# Mutating a minibinder against an OST-HTH/LOTUS domain protein

The target was an OST-HTH/LOTUS domain-containing protein from Micrococcales.

Target sequence, possibly a single domain: MDEPSGAVVFSDEAVEDPQEIASRLLQRALQLGDRGNGDWLHSSAVKTHTRRMDPSVSEKALGFKSFSDFLEANSIIAQLEETGHEHLVRSAD

Starting binder sequence: SRAEYERLREIALALFNEAFYEGDEEPTDAGYRRVFNKLLANTSDPALARRTFEEVAAKVFPP

Backbone model:
């Protein structure tokens, strides 16, 4: 907040909500991995992408017990499929 | 053999999940080496372990 006395030309007073920041990073990580046809990605790769884009953002810093719980909280953005040792995720359509 | 490969592949996937998904390892040279050493402990065929590891790594973390 630089200019309280007028046109506060923030991007809408965008609140630095860590969960919203993490959700945007997740969306970008899914887009990075998606090379077209909505291919399933391994959740480990998506987790790595989010940490590389912003190392200060982690599921534990957000209060989640696991990255899986973080993905489930963002089910509007991410579709999760877990079968055996295959933990897969893709952009929700 | 195919059966040994399939067994090692399942172990490698589980080790990858434990390290990089559930754990806090990063897929750096050091992180990969720690996981590979665990995979080696599950076989007497280090060449097969290396091939299996590389295949799983490329599957989980494609370029």
């Amino acid at each position: 907040m630089d200019e309280p006395s007028g046109a506060v030309v923030f991007s809408d007073e965008a609140v630095e909500d860590p969960q919203e920041i993490a959700s945007r990073l997740l969306q970008r990580a899914l887009q990075l991995g998606d090379r077209g046809n909505g291919d399933w990605l391994h959740s480990s790769a998506v987790k790595t992408h989010t940490r590389r884009m912003d190392p200060s953002v982690s599921e534990k810093a957000l209060g989640f017990k696991s990255f899986s719980d973080f993905l489930e909280a963002n089910s509007i953005i991410a579709q999760l499929e877990e079968t055996g040792h295959e933990h897969l995720v893709r952009s929700a359509d | 053999s195919r059966a040994e490969y399939e067994r090692l592949r399942e172990i490698a996937l589980a080790l990858f999940n434990e390290a990089f998904y559930e754990g806090d390892e990063e897929p750096t040279d050091a992180g990969y080496r720690r996981v590979f050493n665990k995979l080696l402990a599950n076989t007497s065929d280090p060449a097969l372990a290396r091939r299996t590891f590389e295949e799983v790594a490329a599957k989980v973390f494609p370029p």

Nothing was measured in a lab; every structure and every effect on binding is a model's prediction.

1. The first trial combined Y21F and F61D. In the binder's first helix, Tyr21 lay against target Ser43, Ser44, Phe67, Ser68 and His87, and hydrogen-bonded to Glu82 and, through its backbone, Lys47. Binder loop residue Phe61 covered target Ser44 and Ala45. Predicted affinity went sharply down, and no reliable pose emerged. Putting a charge where a nonpolar ring had sat may have been costly, but the mutations were not separated. The starting design remained the reference, the best so far.

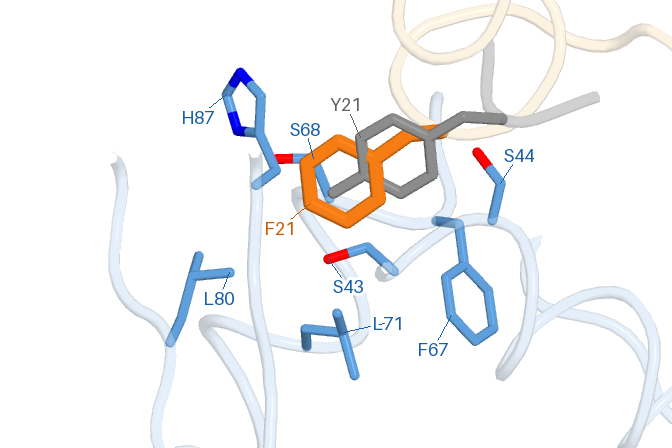
Y21F near target Ser43, Ser44, Phe67 and His87, with the old side chain gray, the new one orange and target residues blue. In every panel, a dashed line is a polar contact in that particular model; the text goes by what most predictions agree on, which may be fewer bonds.

2. Y21L changed the same binder tyrosine on its own. When it was introduced, the model showed much tighter binding, and this design became the reference. Leu21 gave up target Ser68 and Glu82 but kept Ser43, Ser44, Phe67, His87 and the backbone bond to Lys47. A compact, branched hydrophobic side chain probably fitted this site better than a long aromatic one.

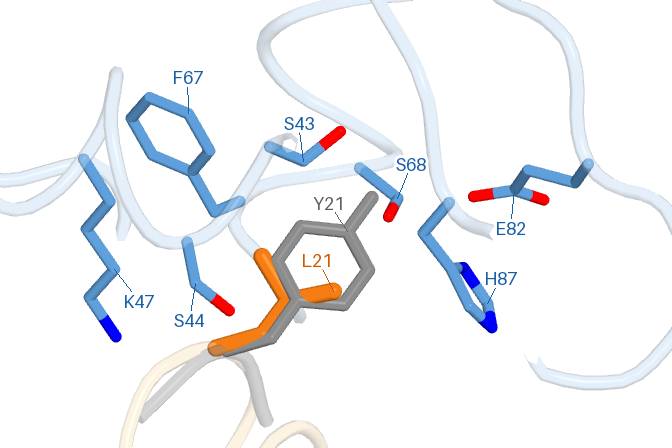
Y21L among target Ser43, Ser44, Lys47, Phe67, Glu82 and His87.

3. P63L replaced the binder's last residue, whose backbone hydrogen-bonded to target Arg35. With it included, the binder was predicted to fall far short of the reference. Leu63 only grazed target Arg52. Backbone bonds also rearranged elsewhere: binder Leu21 and Gly23 lost target Lys47, binder Phe20 gained it, and Leu21 bonded to target Phe67 and Ser68. Proline's rigidity may have helped keep the binder seated.

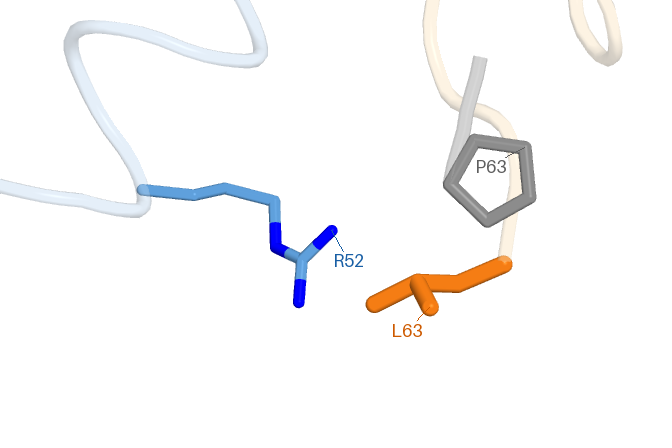
P63L beside target Arg52, with the old binder laid onto the new pose.

4. L13F and E22D both fell in the first helix, where Leu13 brushed target His42, His85 and Glu86, and Glu22 brushed target Lys47 and Lys60. The prediction marked the pair as a roughly neutral change, and neither was kept. The larger Phe13 pressed more fully against the same neighbors, while Asp22 stayed peripheral. The added contact either mattered little or was offset by the shorter acid.

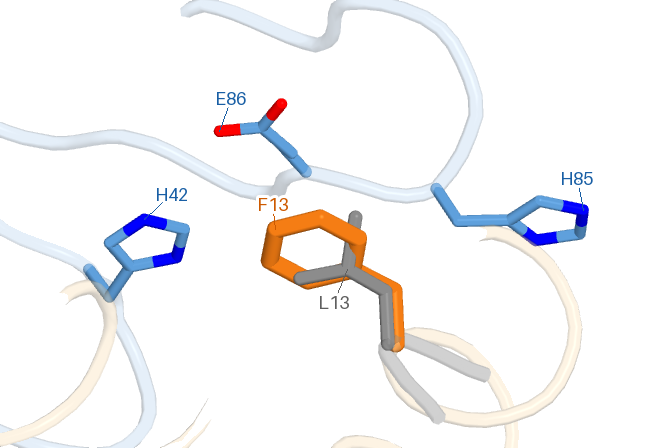
L13F beside target His42, His85 and Glu86.

5. E10N and L21Q altered binder Glu10, a first-helix residue in light contact with target His85, and binder Leu21, nestled by target Phe67 and His87. Computed affinity dropped steeply, and the model could not settle on a pose. Polar glutamine may have been a poor substitute at a site suited to leucine, though E10N could also have contributed.

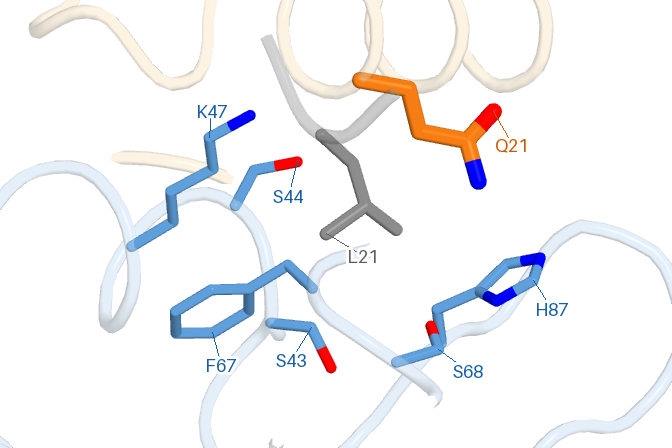
L21Q laid onto the earlier design's pose, near target Ser43, Ser44, Phe67 and His87.

6. L13K and F61Y changed binder Leu13, at the edge of target His42, His85 and Glu86, and binder Phe61, over target Ser44 and Ala45. Introducing them gave much looser predicted binding. The pose shifted: Lys13 formed a salt bridge with target Glu86, Tyr61 moved to target Thr48 and Arg52, and binder Leu21 and Gly23 lost their bonds to target Lys47. The new salt bridge apparently could not make up for the displacement.

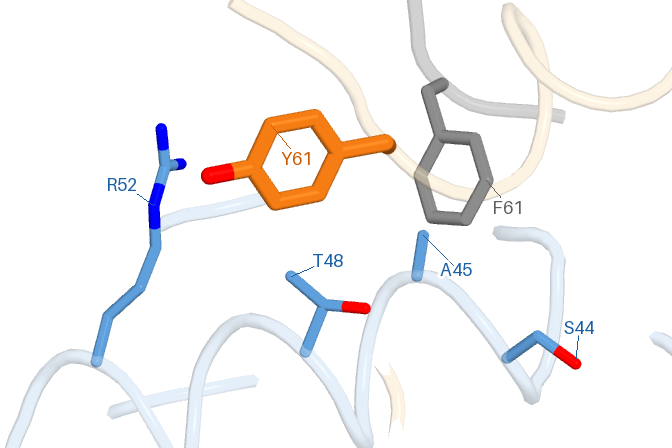
F61Y with target Ser44, Ala45, Thr48 and Arg52.

7. L13F returned alongside A14R, in the same helix. Leu13 had only skimmed its target neighbors, while Ala14 rested on target His85. With both mutations included, the binder was expected to track the reference closely, and the reference stood. Phe13 again settled against target His42, His85 and Glu86, but Arg14 found no lasting partner. A gain and a loss may have canceled.

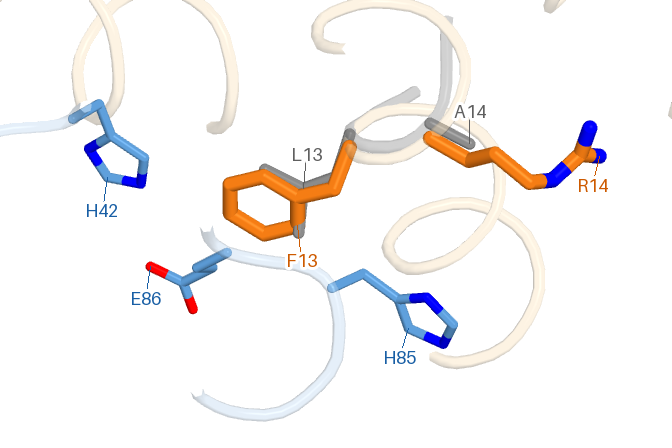
L13F and A14R beside target His42, His85 and Glu86.

8. L21K put a lysine where the binder's leucine met target Ser43, Ser44, Phe67 and His87. The model judged this a far worse binder and gave it no dependable pose. A charge is costly to bury beside a phenylalanine ring, and nearby target Lys47 may have added repulsion.

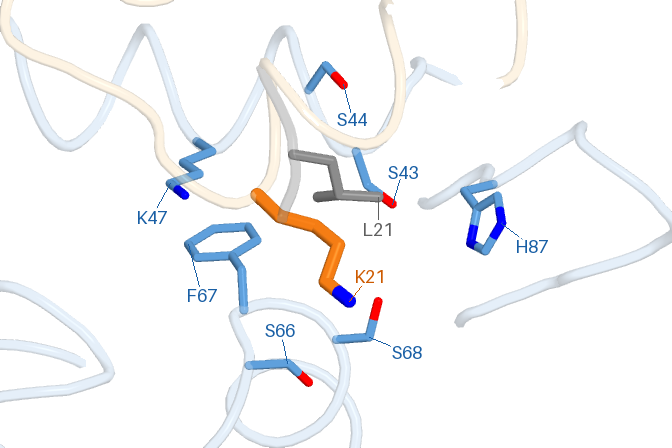
L21K laid onto the earlier design's pose, near target Ser44, Lys47, Phe67 and His87.

9. P27A and F61L changed two binder loop residues: Pro27, which leaned on target Thr48, and Phe61, on target Ser44 and Ala45. Predicted affinity was far down, with no convincing pose. Both substitutions reduced nonpolar surface, and alanine may have loosened its loop, but their shares of the loss were unknown.

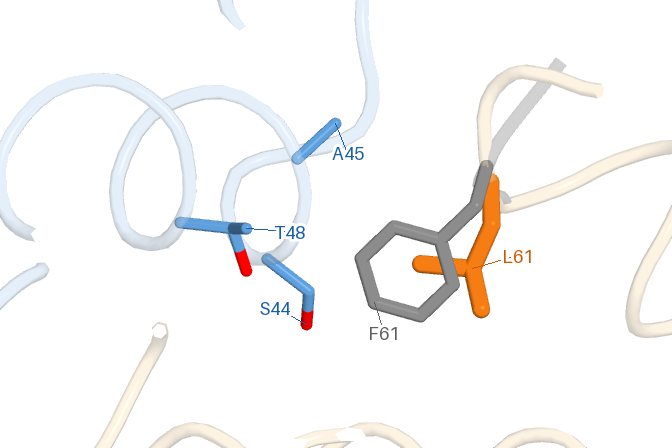
F61L laid onto the earlier design's pose, near target Ser44, Ala45 and Thr48.

10. E10F and F20Y involved two lightly engaged first-helix residues, Glu10 by target His85 and Phe20 by target Ser44 and Lys47. Once they were introduced, modeled binding became much looser. The binder could not be placed with confidence, so no new contacts were available to explain why.

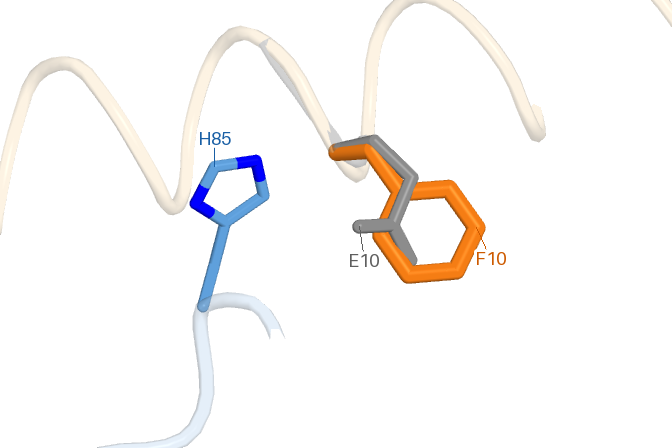
E10F laid onto the earlier design's pose, beside target His85.

11. L13F was next paired with G31S. Binder Leu13 just reached target His42, His85 and Glu86, and Gly31, in the binder's second helix, had no consistent target contact. With the pair included, the binder was predicted to outbind the reference, and both were carried forward. Phe13 lay against all three neighbors, and Ser31 stayed off the interface. Binder Asp24 gained a salt bridge to target Lys47, while approaching the like-charged target Glu59. Since L13F had brought no net gain with other partners, serine may have helped indirectly, but neither mutation was tested alone.

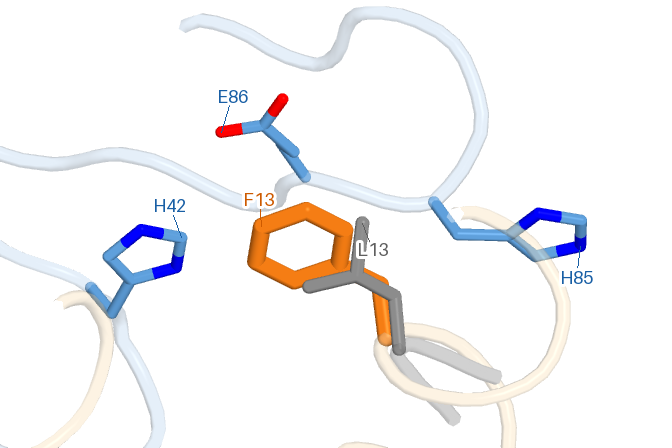
L13F with target His42, His85 and Glu86.

12. F13L and V60M changed binder Phe13, against target His42, His85 and Glu86, and Val60 in the binder's third helix, also against His42. The prediction labeled this a much worse binder than the new reference. Leu13 kept close contact only with His85, which binder Glu10 now also met, and Met60 still lay on His42. Losing the ring, accommodating a longer side chain, or both could have been responsible.

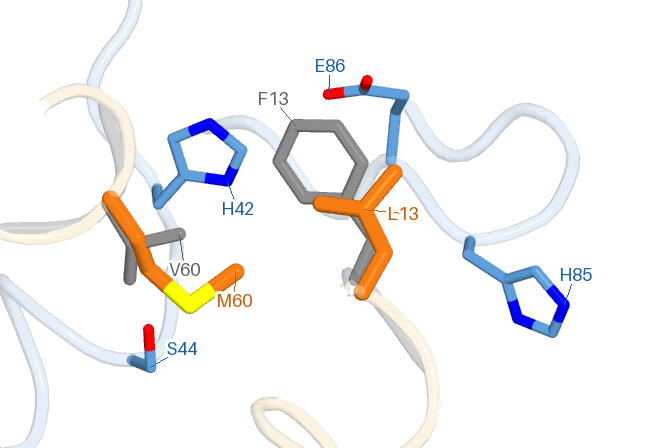
F13L and V60M with target His42, Ser44, His85 and Glu86.

13. E10H and V60M replaced binder Glu10, at the fringe of target His85, and binder Val60, on target His42. Computed affinity fell a long way. His10 and Met60 lay against those respective histidines, and binder Lys59 gained a salt bridge to target Glu86. However, binder Asp24 lost target Lys47, and binder Pro63 lost target Arg35. Two large drops with V60M cast suspicion on methionine without isolating it.

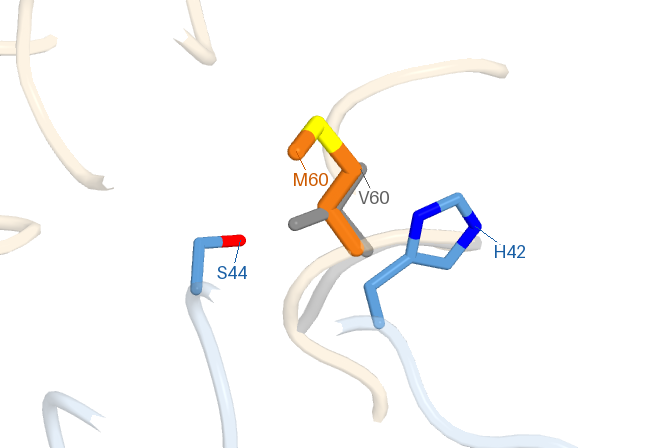
V60M beside target His42 and Ser44.

14. E10K alone reversed the charge of binder Glu10, which made only glancing contact with target His85. Introducing it led to much weaker predicted binding. Lys10 had no stable target partner, and binder Ala14 lost its contact with His85. Glutamate may have helped position the helix or complemented the target's many basic interface residues from a distance. Either would fit the losses in every trial that replaced it.

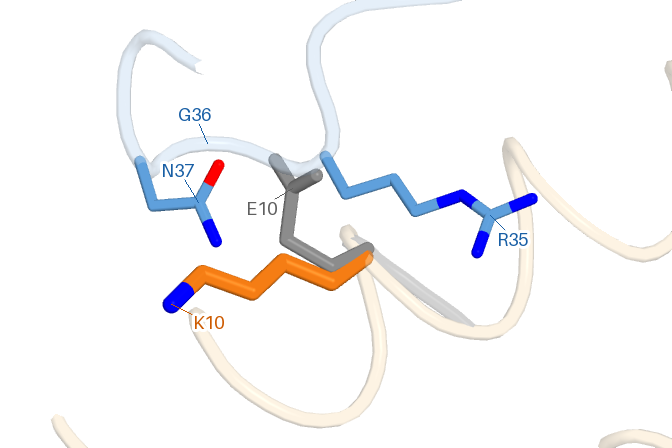
E10K with target Arg35, Gly36 and Asn37, the old binder laid onto the new pose.

15. L21Y and P63Y put tyrosines in place of binder Leu21, in the site around target Phe67, and binder Pro63, backbone-bonded to target Arg35. With these included, the binder was expected to trail the reference by a wide margin. Tyr21 regained target Ser68, while Tyr63 traded the Arg35 bond for contact with target Gly33 and His49. Both probably hurt, given the earlier single mutations at these positions.

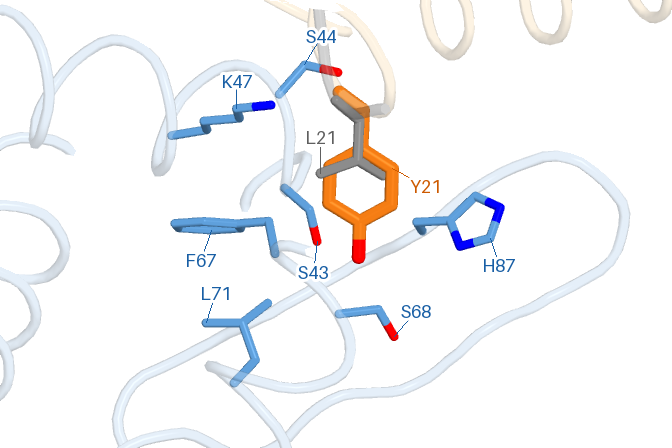
L21Y among target Ser43, Ser44, Phe67, Ser68 and His87.

16. N17T and F20T changed binder Asn17, which hydrogen-bonded to the backbone of target His85, and binder Phe20, which grazed target Ser44 and Lys47. The model's verdict was a far worse binder, without a trustworthy pose. Threonine may have been too short to make asparagine's bond, and two beta-branched residues could have destabilized the first helix.

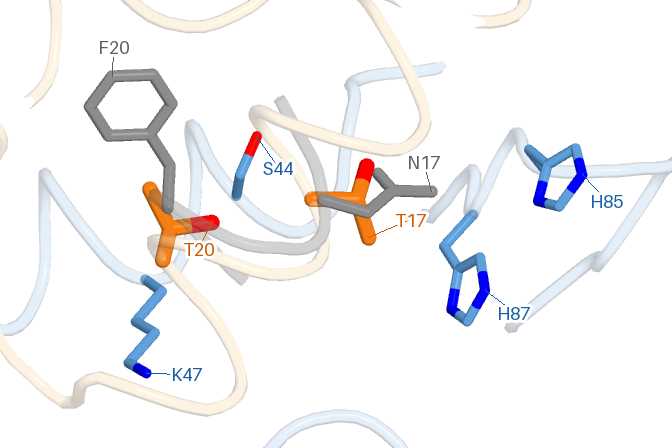
N17T and F20T with target Ser44, Lys47, His85 and His87.

The best design came from trial 11 and carried L13F, Y21L and G31S. It had a confidently modeled interface and was predicted to bind far better than the start.

Final binder sequence: SRAEYERLREIAFALFNEAFLEGDEEPTDASYRRVFNKLLANTSDPALARRTFEEVAAKVFPP

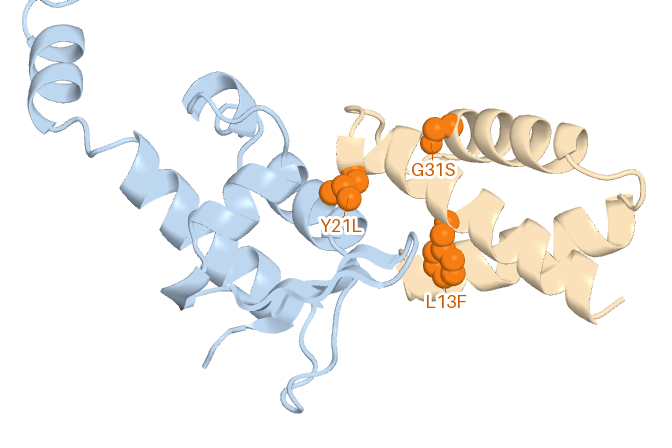
The final complex, with the target pale blue, the binder pale orange and side chains that differ from the start as orange spheres.

For this target, the predictions most clearly favored a compact hydrophobic leucine at binder position 21, against target Ser43, Ser44, Phe67 and His87. Around target His42, His85 and Glu86, they favored an aromatic binder Phe13 when accompanied by Ser31. That patch also held the binder's small Ala14, hydrogen-bonding Asn17, nonpolar Val60 and Arg9, which formed a salt bridge with Glu86.

In the favored binder's loops, acidic Asp24 paired with target Lys47 and Arg51, and Glu26 with target Arg52, though neither acid was mutated. Nonpolar Pro27 covered target Thr48, and Phe61 covered target Ser44 and Ala45. The backbones of binder Gly23 and Pro63 bonded to target Lys47 and Arg35, respectively.

The predictions argued directly against lysine or tyrosine at binder position 21, lysine at 10 and leucine at 63. They also discouraged the substitutions tried at 17, 20, 27, 60 and 61, but less certainly, because each came with a second mutation.